The target is a DUF6881 domain-containing protein from Alphaproteobacteria: MPSLKLPTYFGLPWPEPDLPPGEPEWMYYEIDVSRDAVCRSIEVFPDGRIERNSIEIEERGGRDCPSLIDVALKDGFEGTEPREMSRADFEKLWLNGVDTPFWNVG

The starting binder is a nanobody, numbered sequentially along its chain: EVQLVESGGGTVQPGGSLRLSCEVSGTISSHAIMGWDRQAPGKQRELVATISGGGTAFYADSVKGRFAISRDKDKNTVYLEMNNLKPEDTAVYYCDVLNGLGDYGGTESSWGQGTQVTVSS

Predicted starting complex, target first:
Amino acid sequence: MPSLKLPTYFGLPWPEPDLPPGEPEWMYYEIDVSRDAVCRSIEVFPDGRIERNSIEIEERGGRDCPSLIDVALKDGFEGTEPREMSRADFEKLWLNGVDTPFWNVG
Amino acid sequence: EVQLVESGGGTVQPGGSLRLSCEVSGTISSHAIMGWDRQAPGKQRELVATISGGGTAFYADSVKGRFAISRDKDKNTVYLEMNNLKPEDTAVYYCDVLNGLGDYGGTESSWGQGTQVTVSS
Repeated sequence: MPSLKLPTYFGLPWPEPDLPPGEPEWMYYEIDVSRDAVCRSIEVFPDGRIERNSIEIEERGGRDCPSLIDVALKDGFEGTEPREMSRADFEKLWLNGVDTPFWNVG
Repeated sequence: EVQLVESGGGTVQPGGSLRLSCEVSGTISSHAIMGWDRQAPGKQRELVATISGGGTAFYADSVKGRFAISRDKDKNTVYLEMNNLKPEDTAVYYCDVLNGLGDYGGTESSWGQGTQVTVSS
């Protein structure tokens, strides 16, 4: 059976040449293939601001969160060119991020 | 390519102070995260402090209140002021940079050769 090709830790740039106001330049993900889930996410913005989310952070809002995305990993990242990164680099970004759950309209 | 050169390590008595410097050559993003890790013999490498391009700092609990990280805005230089040093601070200290946050095609990290800090009576 072919394995999913996504690295456990990877980044993607904003997919379009023109970045809309308020959108991140880079998005970073921690995935768990066995759960078919995005477990943590990080967004880096043009001004250097770093926002982060996780299943744990989402569940603080009182909802079950099986994944940070609504679709299977295959469907969510189809057609992308993931750029693998080390766990250590992911953790460094994570530590510098501000918790920004979807339920926080803020 | 990015090259990092740490300096300022040495041997001090408990309660002493040291200031580490790290000069980074090459091109880094204005948004790069710079920082310091350390590794004592037989132990895992641990994060000590980071500083973002915007000047926001993070510290490990073990050094909070005793260490201060800073960055020279005009140069690619990061500093770690270490005060009230304890024997458990003995380690090789590594400067690091996480380059490419929004520039140069993704994340890219680099580490220096390290500088020895020894705290003993």

All structures and effects on binding described here are computed, not measured.

What does Gly100Ile, in the binder's CDR3, do? Predicted binding is greatly improved, and this mutant becomes the template. The starting nanobody has no reliable placement on the target, whereas Ile100 settles against the target's Trp26 and Val44. Glycine offers these strand residues no side chain, so a branched hydrocarbon probably supplies a missing hydrophobic anchor.

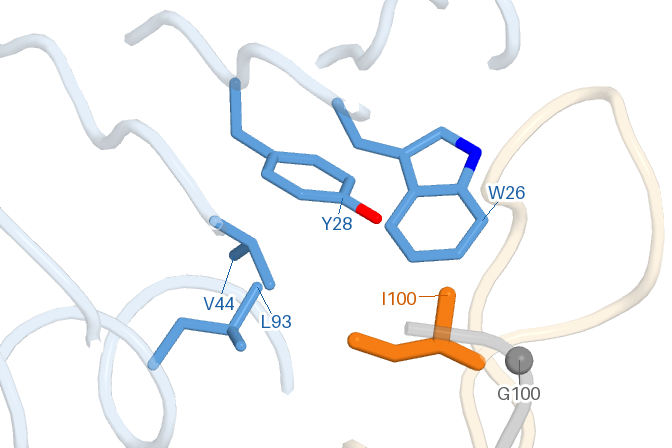
Gly100Ile beside target Trp26, Tyr28, Val44 and Leu93, with the old residue gray, the new one orange and the target's residues blue. Dashes in these pictures mark polar contacts in a single prediction; the description keeps to bonds found in a majority of the models.

How does Ser30Arg in CDR1 fare? Predicted binding is about the same, so the template stays. Serine has no lasting contact, while arginine forms a salt bridge with target Glu25 and a hydrogen bond to the backbone of target Pro46. The cost of desolvating and immobilizing a long, charged side chain may cancel the gain.

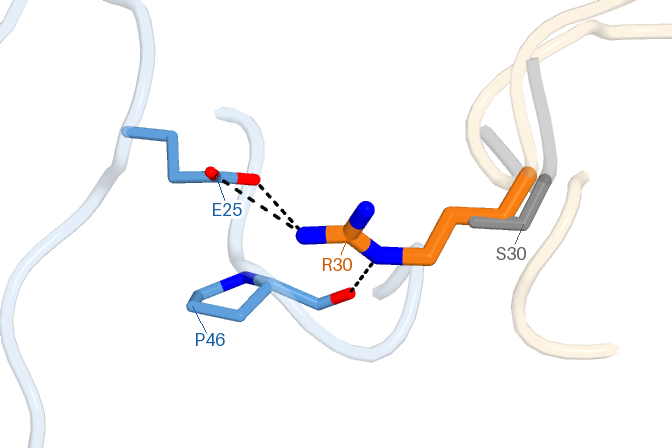
Ser30Arg with target Glu25 and Pro46.

What about Gly53Thr/Gly105Met/Thr107Val, spanning CDR2 and CDR3? Predicted binding is essentially unchanged, and the mutations are dropped. Position 53 loses its faint contact with target Asp47 and Gly48. Position 105 trades a backbone hydrogen bond to target Tyr28 for a light touch on Trp26 and Arg83. Thr107 lies against the target's Tyr28, Met85 and Asp89, hydrogen-bonding to the last; valine, lacking a hydroxyl, meets Tyr28 and Leu93.

The binder also shifts. Its His31 leaves target Glu25, Val44 and Phe45 for Asp47 and Gly48, and its Leu101 reaches Glu25, so new contacts may offset those lost.

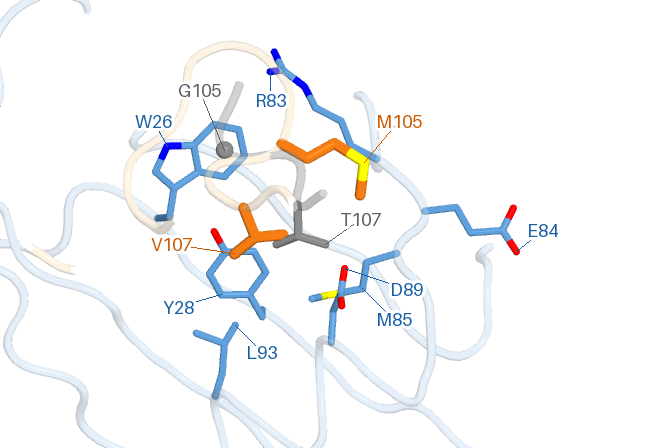
Thr107Val and Gly105Met among target Trp26, Tyr28, Arg83, Met85, Asp89 and Leu93.

Does Thr50Ala/Gly54Tyr in CDR2 make a difference? It is a comparable predicted binder, and the template is kept. Thr50 rests on target Lys92 and hydrogen-bonds to Asn96, whereas alanine only grazes Asn96. Tyr54 lies across the target's Asp47, Gly48 and Arg49, but glycine's backbone-to-backbone hydrogen bond with Gly48 is gone. Added surface plausibly balances the lost bonds.

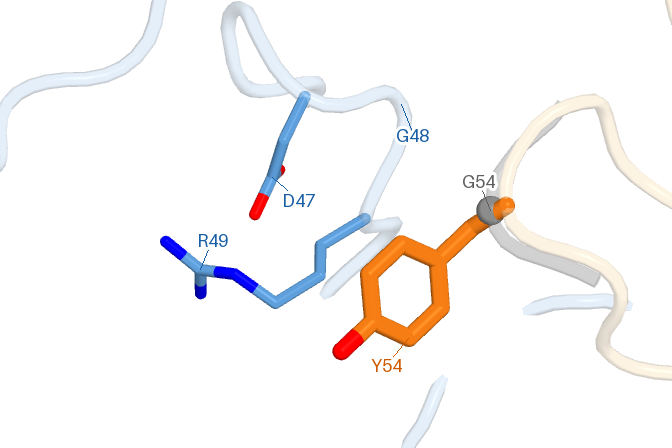
Gly54Tyr with target Asp47, Gly48 and Arg49.

What follows from Ile51Leu in CDR2? Predicted binding hardly moves, and isoleucine stays. Both isomers merely brush target Asn96, so moving the branch point changes little at the interface.

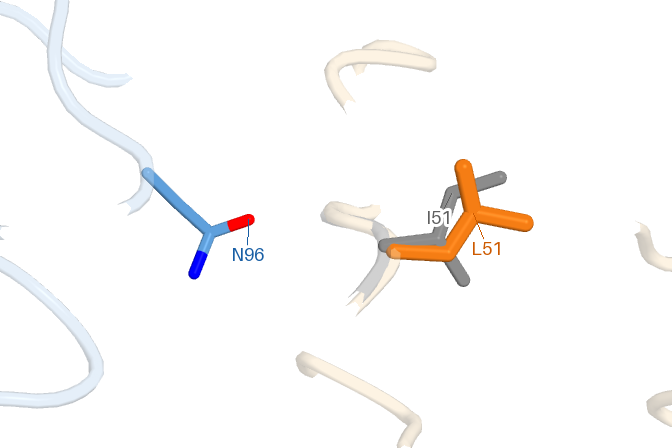
Ile51Leu near target Asn96.

And Ser109Thr in CDR3? Predicted binding stays level, leaving the template as it is. Either side chain offers a hydroxyl and hydrogen-bonds to Asp89 on the target's helix; the extra methyl finds no new partner.

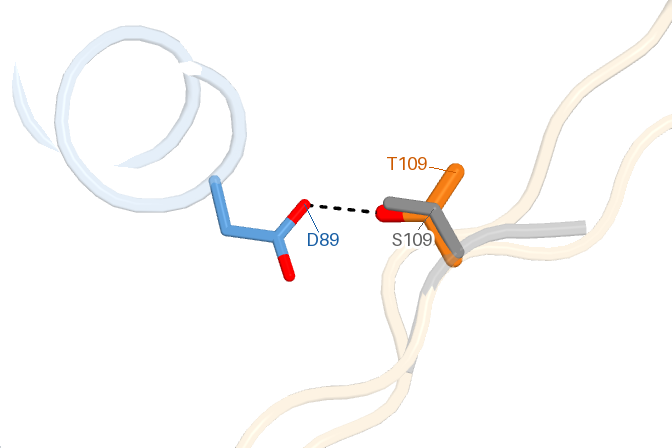
Ser109Thr with target Asp89.

How does the binder respond to Phe58Tyr in CDR2? The mutant is neither a better nor a poorer predicted binder and is set aside. Both rings lean on target Leu95, and the added hydroxyl appears to contribute little.

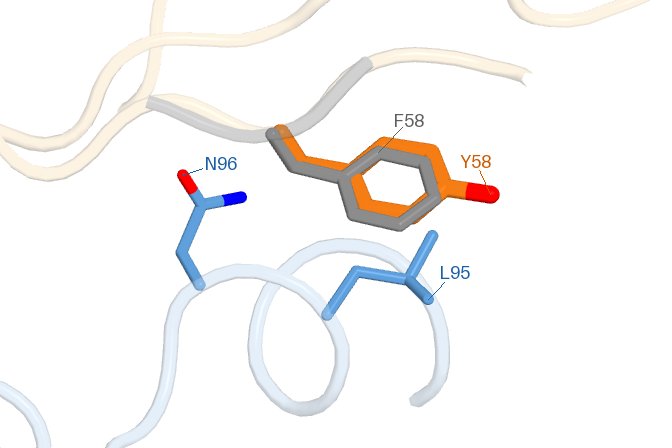
Phe58Tyr beside target Leu95 and Asn96.

What happens with Ile33Tyr/Gly105Ile, in CDR1 and CDR3? Predicted binding is sharply reduced, and the pair is discarded. In the template, Ile33 nestles among the target's Ile50, Lys92, Leu93 and Asn96, and the Gly105 backbone bonds to target Tyr28. The mutant cannot be placed with confidence. Tyrosine may be too large for that niche, or β-branched isoleucine may distort CDR3, but the two effects cannot be separated.

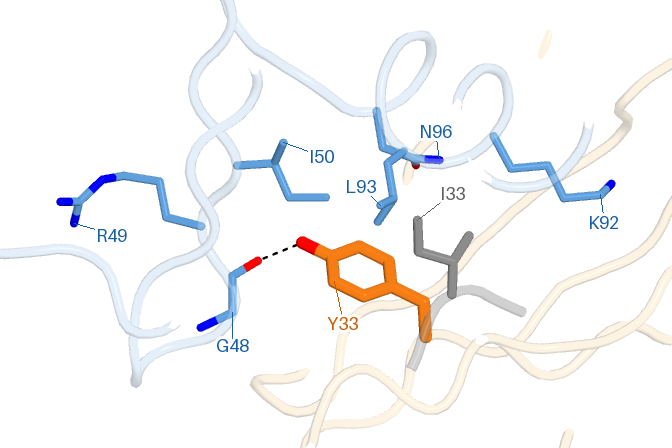
Ile33Tyr among target Ile50, Lys92, Leu93 and Asn96.

Where does Thr50Glu/Leu98Ile, in CDR2 and CDR3, lead? It gives a poorer predicted binder, so the template stands. Glu50 retains contact with target Lys92 and the hydrogen bond to Asn96. Leu98 spans the target's Asp89, Lys92 and Leu93, but isoleucine misses Leu93. Target Lys92 also gains a salt bridge with binder Asp37 while parting from binder Ile33. Lost nonpolar contact along the helix may outweigh the new charge pair, though either mutation could be responsible.

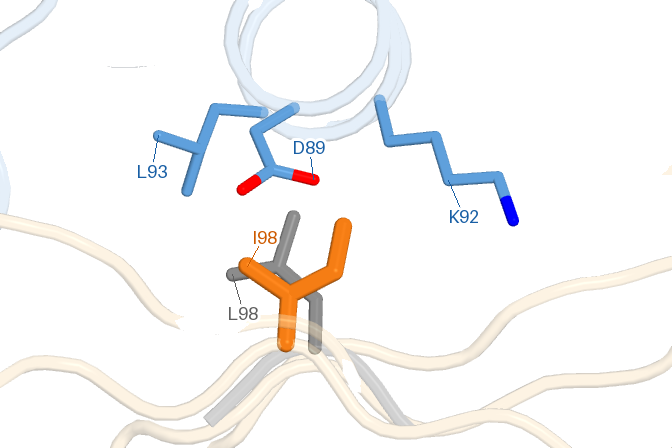
Leu98Ile with target Asp89, Lys92 and Leu93.

What is the effect of Ile51Tyr/Phe58Arg in CDR2? Predicted binding is little changed, and neither mutation is kept. Position 51 gives up only a marginal touch on target Asn96. Arg58 exchanges the ring's contact with target Leu95 for contact with Asn96 and a hydrogen bond to the Gly97 backbone, apparently an even trade.

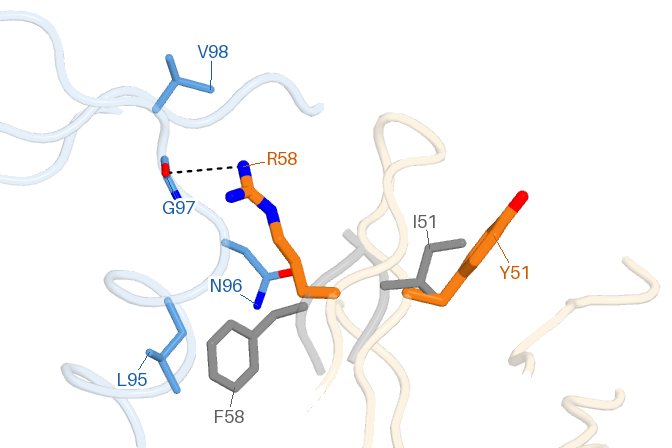
Phe58Arg and Ile51Tyr near target Leu95, Asn96, Gly97 and Val98.

Does Gly102Ser in CDR3 matter? It leaves predicted binding much as it was, and glycine remains. Either residue just skims target Trp26, which suggests a position at the rim of the interface.

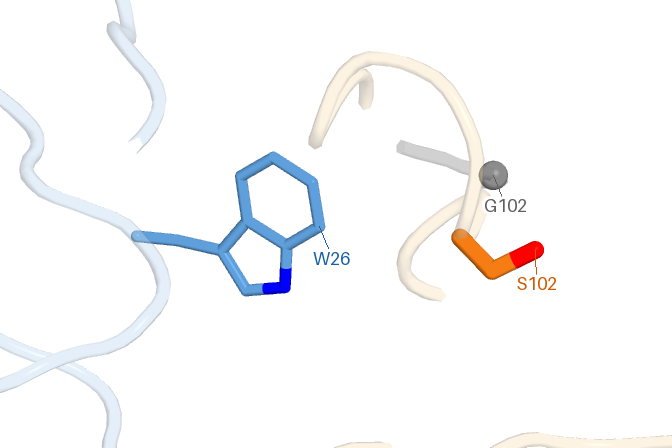
Gly102Ser beside target Trp26.

How does Ile33Val/Phe58Tyr, in CDR1 and CDR2, compare? It is a better predicted binder and becomes the template. Tyr58 still meets target Leu95 and made no difference alone, which points to Val33. Yet valine keeps only target Lys92 among isoleucine's partners, and binder His31 loses a hydrogen bond to the backbone of target Phe45. The contacts do not explain the gain, although a smaller side chain might ease crowding against the helix.

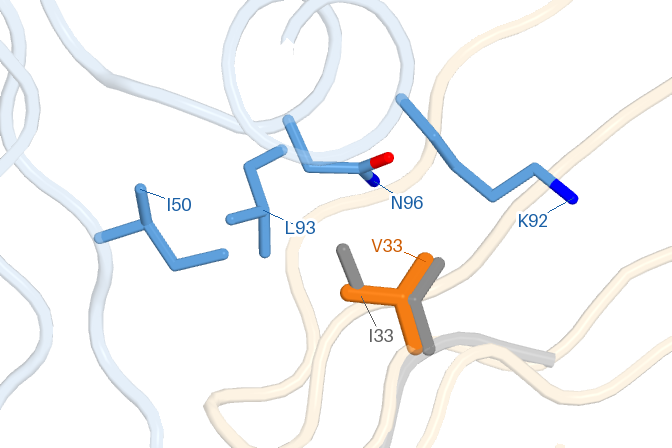
Ile33Val with target Ile50, Lys92, Leu93 and Asn96.

What comes of Val33Asp/Tyr104Pro, in CDR1 and CDR3? This is a far poorer predicted binder and is not retained. The template sets Val33 against target Lys92 and Tyr104 against target Arg83, while the mutant has no dependable bound arrangement. Aspartate may be costly to bury even beside a lysine, and proline both removes an aromatic ring and constrains the backbone. Either could account for the loss.

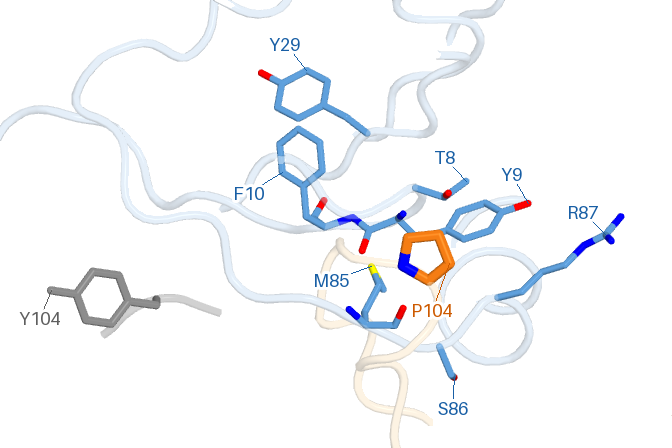
Tyr104Pro, overlaid on the template's pose, with target Thr8, Tyr9, Phe10, Tyr29, Met85, Ser86 and Arg87.

What does Tyr104Asp/Ser109Thr do in CDR3? Predicted binding is improved, and both mutations enter the template. Asp104 preserves tyrosine's contact with target Arg83 and adds a salt bridge to it. Thr109 keeps the hydrogen bond to target Asp89 and was neutral alone on an earlier template, so the new charge pair is the likelier cause.

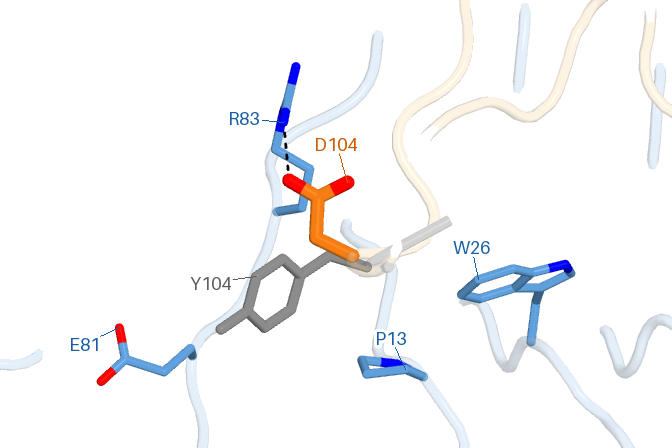
Tyr104Asp with target Pro13, Trp26, Glu81 and Arg83.

How about Ile51Thr/Gly105Asn, in CDR2 and CDR3? Predicted binding is greatly reduced, and the template holds. Position 51 still grazes target Asn96, but Asn105 loses glycine's backbone hydrogen bond to target Tyr28. Binder Asp104 no longer lies snugly against target Arg83, and a new bond from binder Thr56 to the backbone of target Asn96 does not compensate. Since position 51 has tolerated other residues, a disturbed CDR3 seems more likely. Glycine is not indispensable, however: Met105 was tolerated in a triple mutant with a shifted pose.

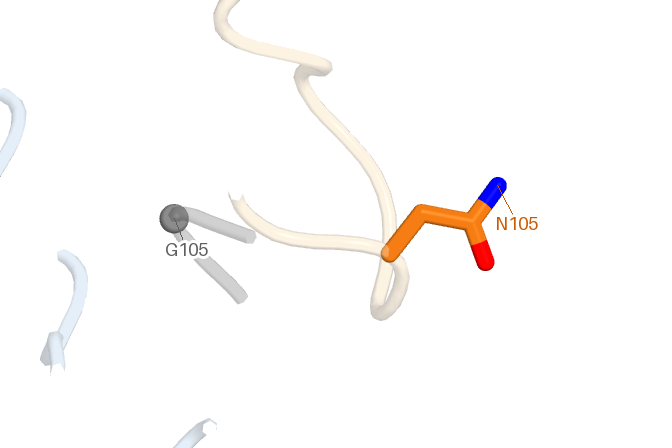
Gly105Asn, with the template overlaid on the mutant's pose and no target residue near enough to draw.

What does Ser30Arg do on the present template? Predicted binding is again about unchanged, and serine stays. Where serine lightly touches target Pro46, arginine rests against it, bonds to its backbone and forms a salt bridge with target Glu25. Attractive-looking contacts need not bring a net benefit.

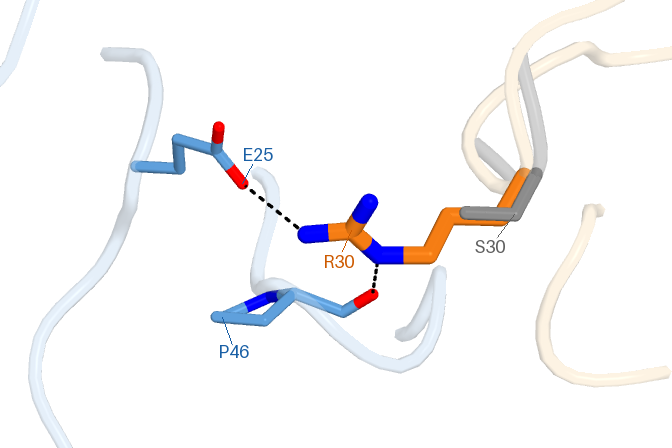
Ser30Arg beside target Glu25 and Pro46.

How does Gly102Leu/Thr107Ser in CDR3 turn out? It is a much poorer predicted binder and is dropped. Leu102 loses glycine's slight contact with target Trp26. Ser107 keeps the hydrogen bond to target Asp89 but, lacking threonine's methyl, no longer meets Tyr28. Binder Gly105 also loses its bond to Tyr28, and binder Ile100 leaves target Trp26 and gains Leu93. Although binder His31 regains its bond to the backbone of target Phe45, CDR3 seems to slip from the aromatic patch, through either mutation or both.

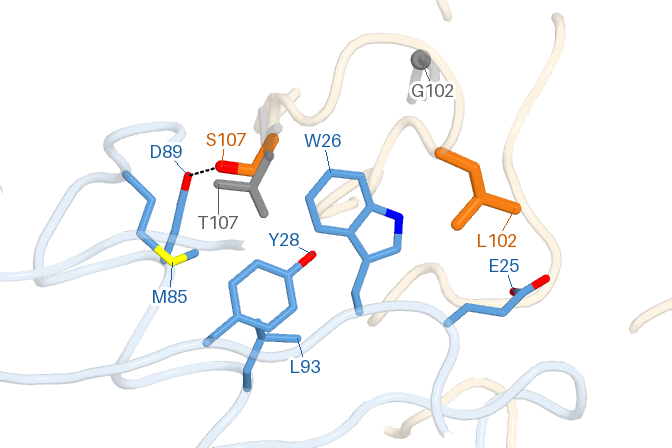
Thr107Ser and Gly102Leu with target Glu25, Trp26, Tyr28, Met85, Asp89 and Leu93.

What results from Ser30Arg/His31Phe/Gly102Glu, in CDR1 and CDR3? Predicted binding is improved, and all three are carried forward. Arg30 again pairs with target Glu25 and bonds to the Pro46 backbone. Phe31 gives up histidine's hydrogen bonds to those residues and lies against the target's Glu25, Trp26, Val44 and Pro46. Glu102, like glycine, only skims Trp26, while binder Ile100 adds contact with target Leu93. Arg30 alone was neutral, so broader hydrophobic cover from Phe31 is a plausible explanation, but its share cannot be separated from those of its companions.

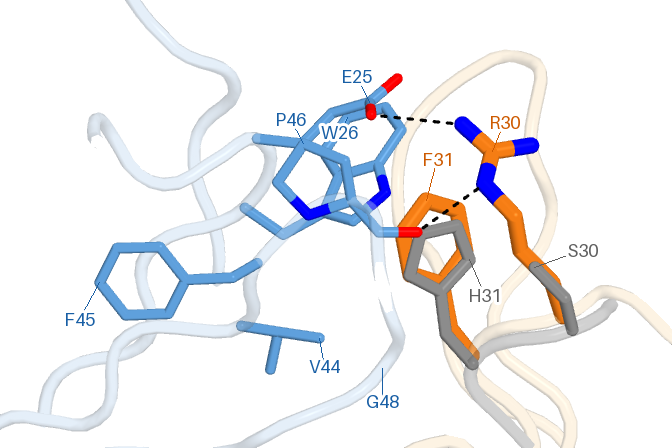
His31Phe and Ser30Arg with target Glu25, Trp26, Val44, Phe45, Pro46 and Gly48.

This mutant is the best design overall, a far better predicted binder than the start, with a confidently modelled interface. It carries Ser30Arg/His31Phe/Ile33Val/Phe58Tyr/Gly100Ile/Gly102Glu/Tyr104Asp/Ser109Thr.

Its sequence is: EVQLVESGGGTVQPGGSLRLSCEVSGTISRFAVMGWDRQAPGKQRELVATISGGGTAYYADSVKGRFAISRDKDKNTVYLEMNNLKPEDTAVYYCDVLNILEDDGGTETSWGQGTQVTVSS

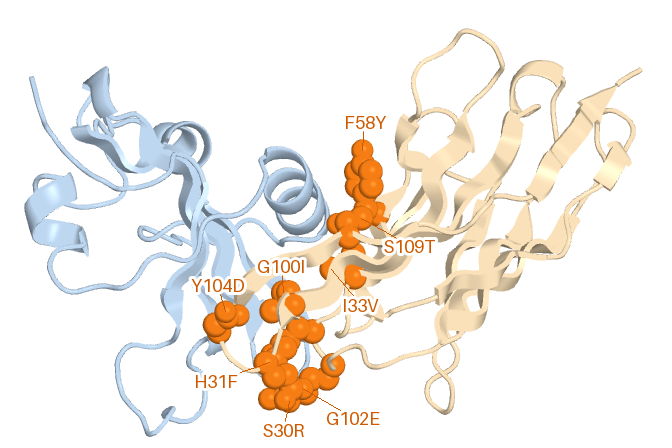
The whole final complex, with the target pale blue, the binder pale orange and side chains that differ from the start as orange spheres.

Above all, the predictions favor hydrophobic cover for the target's Trp26, Tyr28 and Val44. Binder Ile100 has the clearest support, with Phe31 alongside it. Against the target's helix, they favor a compact Val33 beside Lys92, a Leu98 that reaches Leu93, and a Thr107 that combines a hydrogen bond to Asp89 with nonpolar contact to neighboring Tyr28. Around this core, an acidic residue at binder position 104 suits target Arg83. The modelled interface also pairs binder Asp96 with target Lys92, and the hydroxyls of binder Thr50 and Thr109 with target Asn96 and Asp89, respectively.

Glycine is the safest choice at binder position 105, where the backbone bonds to target Tyr28, while positions 30, 51 and 58 allow some variety. The predictions caution against tyrosine or aspartate at 33, proline at 104, isoleucine or asparagine at 105, and the pairs Thr50Glu/Leu98Ile and Gly102Leu/Thr107Ser, though each warning comes from a double mutant. Extra polar contacts appear to offer little when they come at the expense of the hydrophobic core.